# Mutations in a nanobody designed against the GedE N-terminal domain

The target was the GST N-terminal domain of the glutathione S-transferase-like protein GedE from Aspergillus terreus. The binder was a 119-residue nanobody.

Target sequence: LLPIKVWGQGGPNPPRVAIILEELGLPYEFMPIQLSQVKEPEYLAINPNGRLPAIYDPNTDLTLWESGAIVEYLVERYDTAH

Starting nanobody: QVKLQESGGGLVQPGGSLRLSCASSVPVFSFGFIGWYRQAPGKQRELVAGILIDGSPTYADSVKGRFTISRDDAKNTVFLQMNSLTTEDTAVYYCNAGLQSGSALRRYWGQGTQVTVSS

The site comprised a helical segment from target Pro41 to Ile46, a loop containing Pro48, and a strand from Asp61 to Trp65 with its flanking residues. Numbering runs sequentially along each chain and follows no antibody scheme.

All structures and outcomes were computed, and no affinity was measured. Each design was made from, and compared with, the best one so far, called the incumbent.

## Mutations at Thr58, Gln100, Arg106 and Arg107

The first design had aspartate in place of both Thr58 and Gln100, lysine in place of Arg106 and serine in place of Arg107. Thr58 had touched target Pro41, and Gln100 target Trp65. Arg106 had hydrogen-bonded to the target backbone at Thr60, and Arg107 at Ala45 and Ile46.

After these mutations, the binder was predicted to hold the target far more loosely than the starting design did. No reliable pose emerged. Serine probably could not replace the long reach of Arg107, although no mutation was isolated.

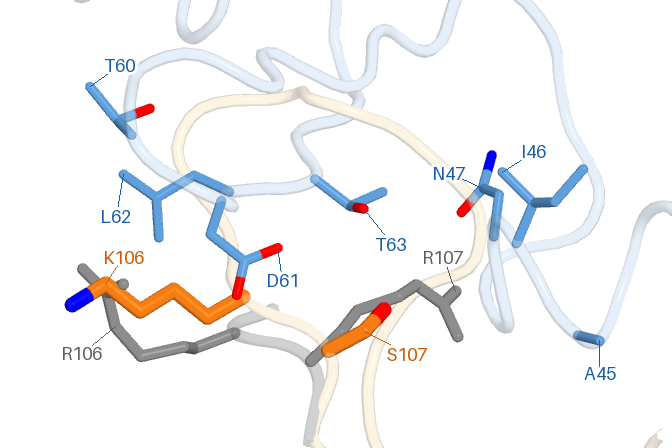
Ser107 and Lys106 overlaid on the earlier pose near target Ala45, Ile46 and Thr60 to Thr63, with old side chains gray, new ones orange and target residues blue. The close-ups each come from a single predicted structure, whose polar contacts are dashed; the text goes by what most predictions agree on, which may be fewer bonds.

## Tyrosine in place of Phe31

Tyrosine in place of Phe31 added a hydroxyl to a CDR1 residue that had no steady target contact.

With this mutation, the modelled binder appeared to bind more tightly, and it became the incumbent. Tyr31 also stayed off the target. Binder Arg106 gained a hydrogen bond to the target's Asp61 backbone, while binder Ile53 lost contact with target Pro48. Any benefit was presumably indirect.

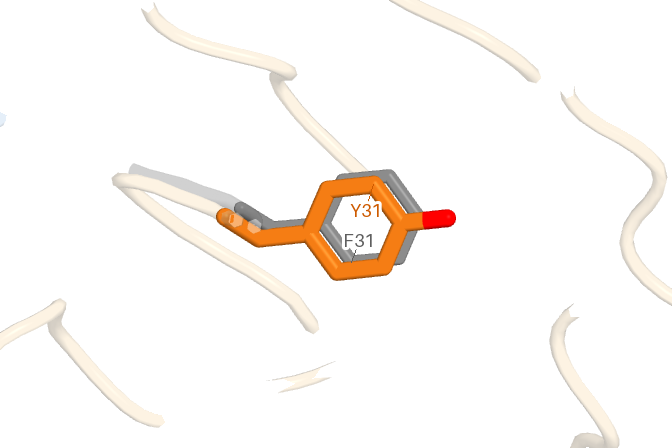
Tyrosine in place of Phe31, with no target residue close enough to draw.

## Glycine in place of Thr58

Glycine in place of Thr58 removed a CDR2 side chain that had rested against target Pro41.

The mutation was expected to improve binding and was carried forward. Gly58 only grazed Pro41. Binder Leu47, in the framework, gained contact with target Glu42, while Arg107 lost its packing against target Ile46. Removing bulk may have let the target helix settle closer to the framework.

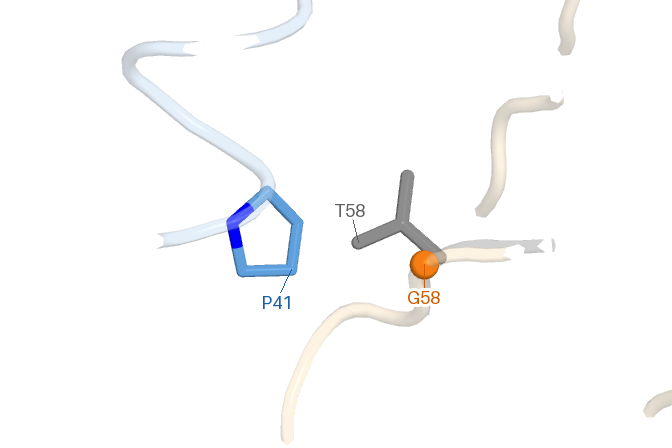
Glycine in place of Thr58, beside target Pro41.

## Mutations at Phe29, Ile53, Ser101 and Ala104

This design had serine in place of Phe29, arginine in place of both Ile53 and Ser101, and valine in place of Ala104. Only Ala104, in CDR3, had steadily touched the target, at Leu62.

As a result of these mutations, predicted affinity increased, and all four were retained. Val104 reached both target Leu62 and Leu64, while the other three still made no steady contact. Binder Arg106 lost its hydrogen bond to the target's Asp61 backbone. Better coverage of two leucines by a branched hydrophobic side chain was a plausible explanation, but valine was not tested alone.

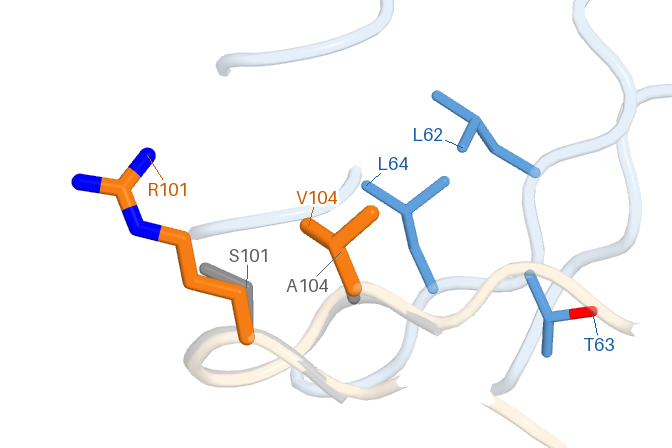
Val104 and Arg101, shown with target Leu62, Thr63 and Leu64.

## Mutations at Ser56, Leu105, Arg106 and Arg107

The mutations were leucine in place of Ser56, phenylalanine in place of Leu105, valine in place of Arg106 and glutamate in place of Arg107. Ser56 had no steady contact, whereas Leu105 had touched target Pro48, Thr63 and Trp65. Both arginines had bonded to the target backbone, and Arg106 had a salt bridge with target Asp61.

All told, the variant was predicted to bind far more weakly and was discarded. It had no dependable pose. Valine cannot form a salt bridge and glutamate is poorly suited to backbone carbonyls, so several mutations could have contributed.

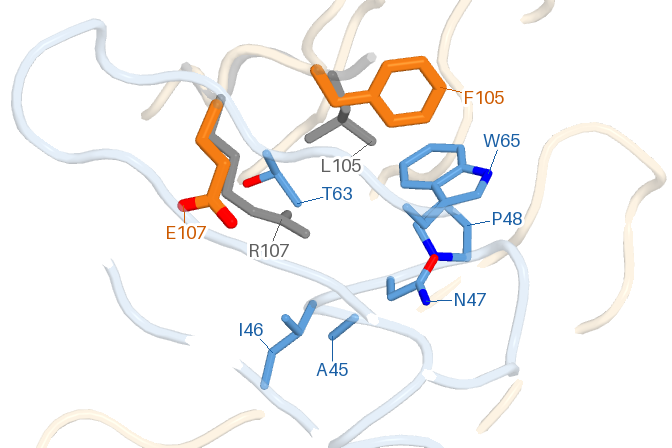
Phe105 and Glu107 overlaid on the earlier pose near target Ala45, Ile46, Pro48, Thr63 and Trp65.

## Mutations at Phe33, Leu52, Tyr59 and Arg106

This design carried tyrosine in place of Phe33, tryptophan in place of Leu52, phenylalanine in place of Tyr59 and glycine in place of Arg106. On the target, Phe33 had touched Ala45, Leu52 had met Leu44 and Pro48, and Tyr59 had brushed Pro41. Arg106 had engaged target Thr60, Asp61 and Leu62.

After these mutations, the binder's computed hold was far looser than the incumbent's, and its placement was uncertain. Crowding at the helix and loss of the salt bridge were both possible causes.

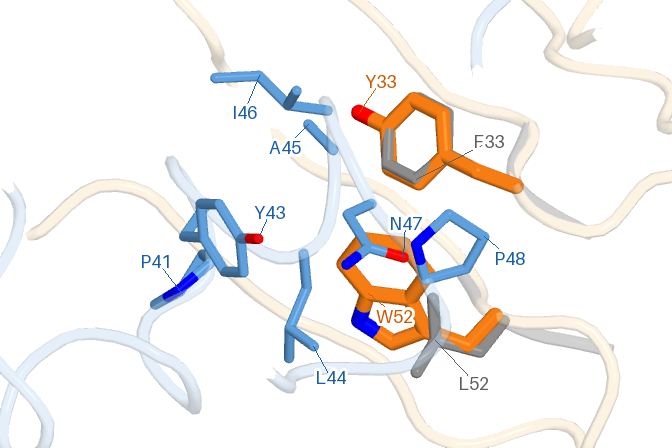
Trp52 and Tyr33 overlaid on the earlier pose near target Pro41, Leu44, Ala45 and Pro48.

## Threonine in place of Leu105

Threonine in place of Leu105 shortened the side chain lying against target Pro48, Thr63 and Trp65. The leucine had also formed a main-chain hydrogen bond with Thr63.

With threonine, the binder appeared in the prediction to bind far less tightly. Thr105 kept the hydrogen bond and the Trp65 contact but no longer packed against Pro48 or Thr63. Binder Phe33 gained target Leu44, and binder Leu47 lost target Ala45. The smaller, more polar residue probably left the hollow underfilled.

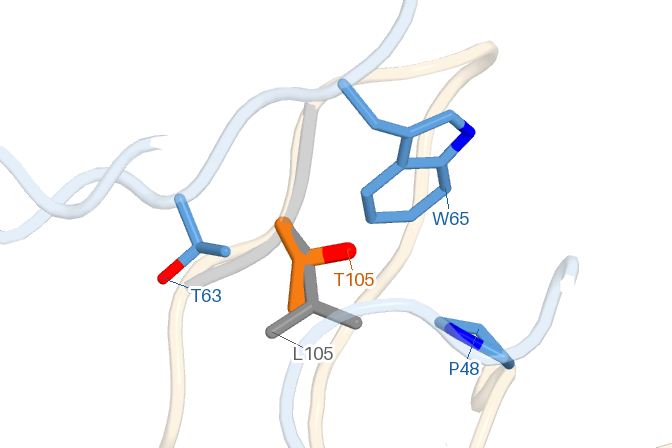
Threonine in place of Leu105, with target Pro48, Thr63 and Trp65.

## Arginine in place of Leu105

Arginine in place of Leu105 put a long, charged side chain where leucine had met target Pro48, Thr63 and Trp65.

The mutation was expected to weaken binding greatly, and the complex could not be modelled with confidence. Burying a charge on this largely nonpolar surface was probably costly.

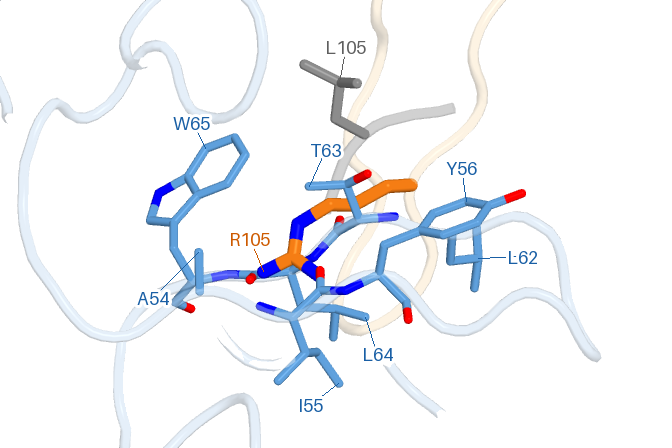
Arg105 overlaid on the earlier pose near target Ala54 to Tyr56 and Leu62 to Trp65.

## Serine in place of Gly58

Serine in place of Gly58 restored a small side chain where the binder had only skimmed target Pro41.

As a result, predicted affinity decreased, and glycine was kept. Ser58 rested against Pro41 and binder Phe33 gained target Leu44 and Pro48, but binder Leu47 lost target Glu42 and Ala45. Like threonine before it, serine may have propped the helix away from the framework.

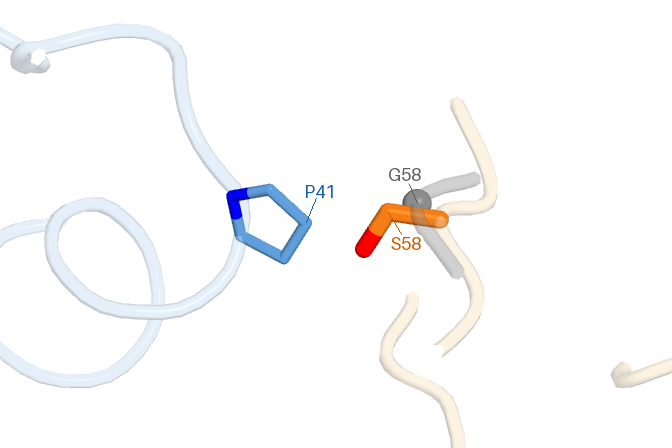
Serine in place of Gly58, beside target Pro41.

## Tyrosine in place of Leu105

Tyrosine in place of Leu105 introduced an aromatic ring at the contact with target Pro48, Thr63 and Trp65.

All told, the variant bound far more weakly in the prediction and adopted no convincing pose. The rigid ring was probably too large for the space that leucine filled.

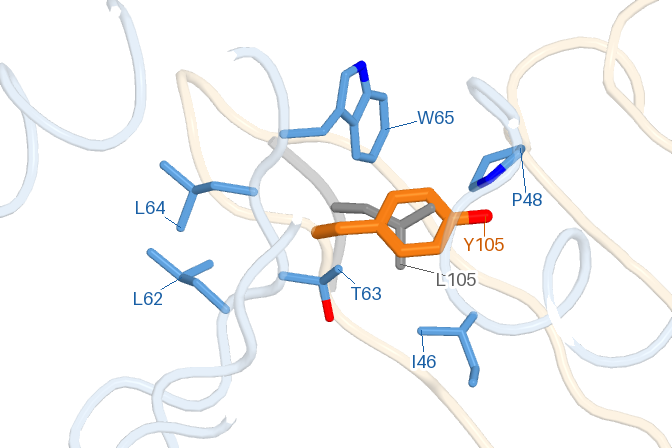
Tyr105 overlaid on the earlier pose near target Ile46, Pro48, Thr63 and Trp65.

## Asparagine in place of Ser103

Asparagine in place of Ser103 enlarged a CDR3 residue that had touched target Trp65 and Glu66. Both its main chain and its side chain had hydrogen-bonded to the Trp65 backbone.

After this mutation, the binder was predicted to hold on about as tightly as the incumbent, which stayed in place. Asn103 preserved both bonds and the Trp65 packing but lost Glu66. Its amide apparently stood in adequately for the hydroxyl.

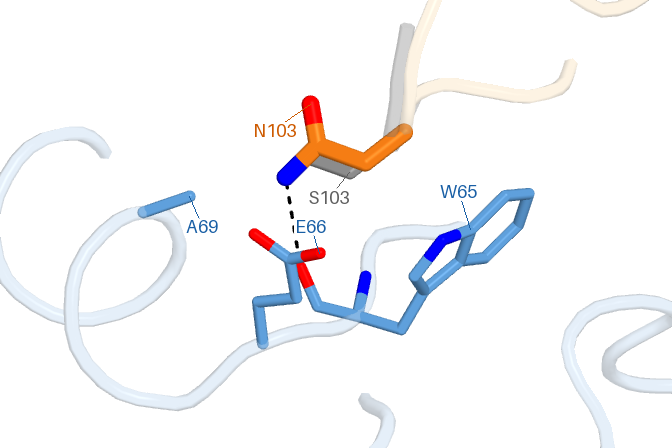
Asparagine in place of Ser103, with target Trp65, Glu66 and Ala69.

## Lysine in place of Leu105

Lysine in place of Leu105 offered a flexible chain with a charged tip to target Pro48, Thr63 and Trp65, the leucine's partners.

With lysine, the modelled binder appeared to bind far less tightly, and no pose was well supported. As with arginine, charge and length probably suited this hollow poorly.

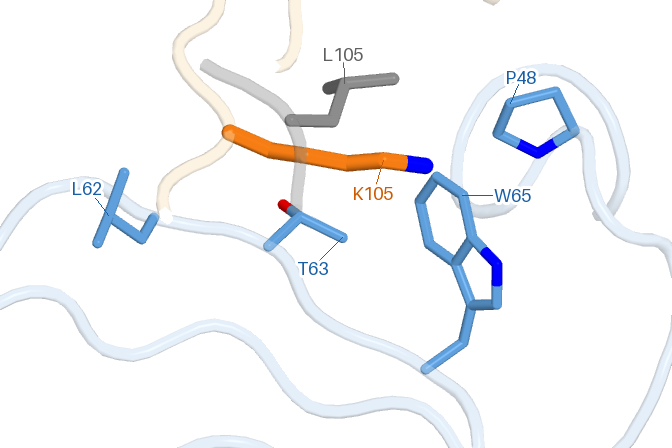
Lys105 overlaid on the earlier pose near target Pro48, Leu62, Thr63 and Trp65.

## Serine in place of Gly32

Serine in place of Gly32 added a side chain at a CDR1 position in slight contact with target Pro48.

The mutation was expected to weaken binding severely, and it left the pose unresolved. That slight contact did not explain so large an effect. The loop may have needed glycine's small size or backbone freedom.

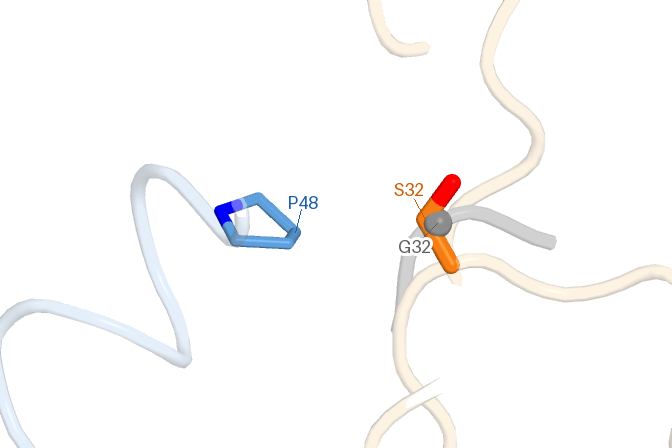
Serine in place of Gly32, near target Pro48.

## Mutations at Phe33, Tyr59, Gln100 and Ser103

This design had leucine in place of Phe33, glycine in place of both Tyr59 and Ser103, and arginine in place of Gln100. Phe33 had covered target Ala45 and Tyr59 had grazed target Pro41, while Gln100 and Ser103 had both engaged target Trp65.

As a result of these mutations, computed affinity fell sharply, and no trustworthy pose remained. Helix and strand contacts had changed together, so the cause could not be assigned.

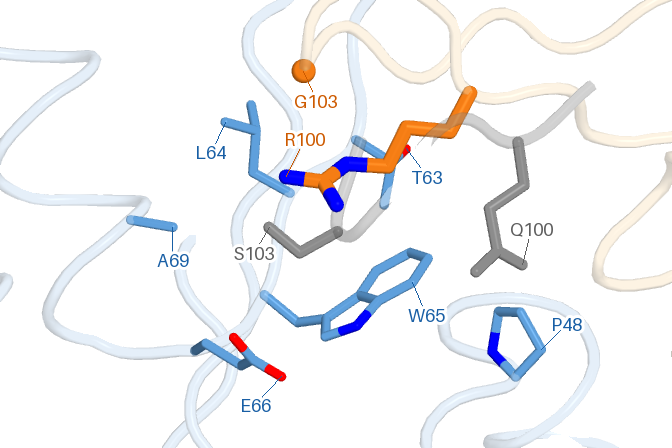
Gly103 and Arg100 overlaid on the earlier pose near target Pro48, Trp65 and Glu66.

## Serine in place of Phe33

Serine in place of Phe33 removed the CDR1 ring that had lain against target Ala45.

All told, the variant was predicted to bind far more weakly. Ser33 scarcely reached Ala45, suggesting that a large nonpolar side chain was needed to cover this small helix residue.

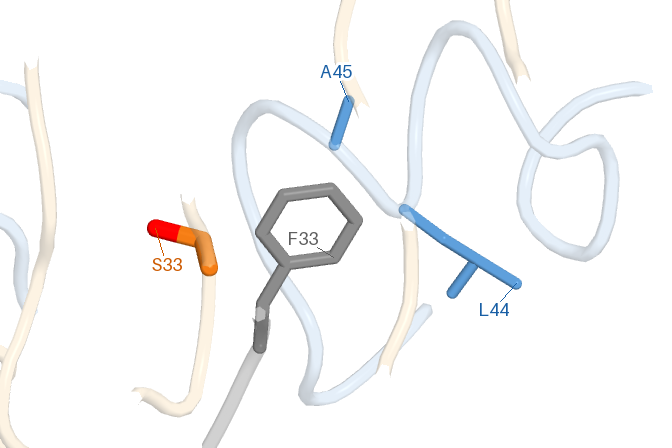
Serine in place of Phe33, with target Leu44 and Ala45.

## Threonine in place of Ser103

Threonine in place of Ser103 added a methyl group to the residue that had bonded to target Trp65 and touched target Glu66.

After this mutation, the binder's predicted hold was about as tight as the incumbent's, and serine was kept. Thr103 retained the main-chain bond and both packing contacts but lost the side-chain bond, which therefore seemed dispensable.

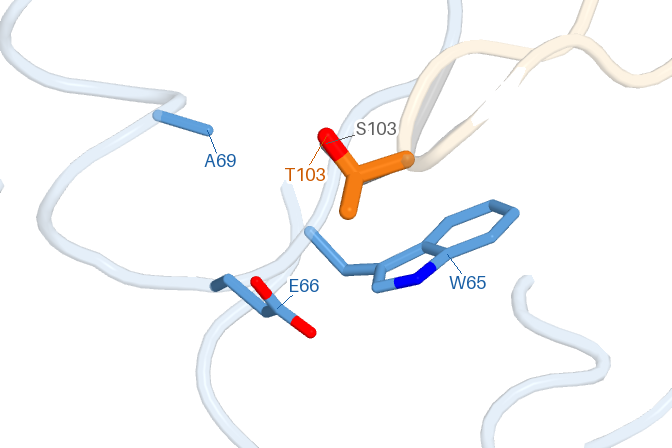
Threonine in place of Ser103, with target Trp65, Glu66 and Ala69.

## The resulting design and the target's preferences

The best design carried Ser29, Tyr31, Arg53, Gly58, Arg101 and Val104. Its modelled interface was confident, and it was predicted to bind far better than the starting nanobody.

Final nanobody: QVKLQESGGGLVQPGGSLRLSCASSVPVSSYGFIGWYRQAPGKQRELVAGILRDGSPGYADSVKGRFTISRDDAKNTVFLQMNSLTTEDTAVYYCNAGLQRGSVLRRYWGQGTQVTVSS

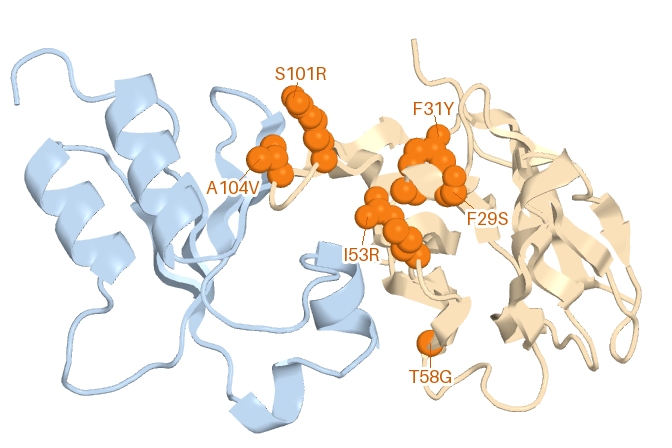
The final complex, with the target pale blue, the binder pale orange and side chains that differ from the start as orange spheres.

The predictions favored a CDR3 paired with the target strand through main-chain bonds from binder positions 103 and 105. Position 105 needed leucine's medium-sized hydrophobic side chain against target Pro48, Thr63 and Trp65; threonine, tyrosine, arginine and lysine all fared far worse. Position 103 accepted serine, threonine or asparagine. Val104 covered target Leu62 and Leu64, although its benefit was not isolated.

Binder Arg106 paired with target Asp61, and Arg107 bonded to the target backbone at Ala45 and Ile46. Every design replacing either was predicted to bind far worse, though always with other mutations present.

At the target helix, the predictions favored nonpolar cover from binder Phe33, supported by Leu47 and Leu52, and glycine at binder positions 32 and 58. They argued against shrinking Phe33 to serine, adding even a small side chain at either glycine, or placing charge or extra bulk at position 105.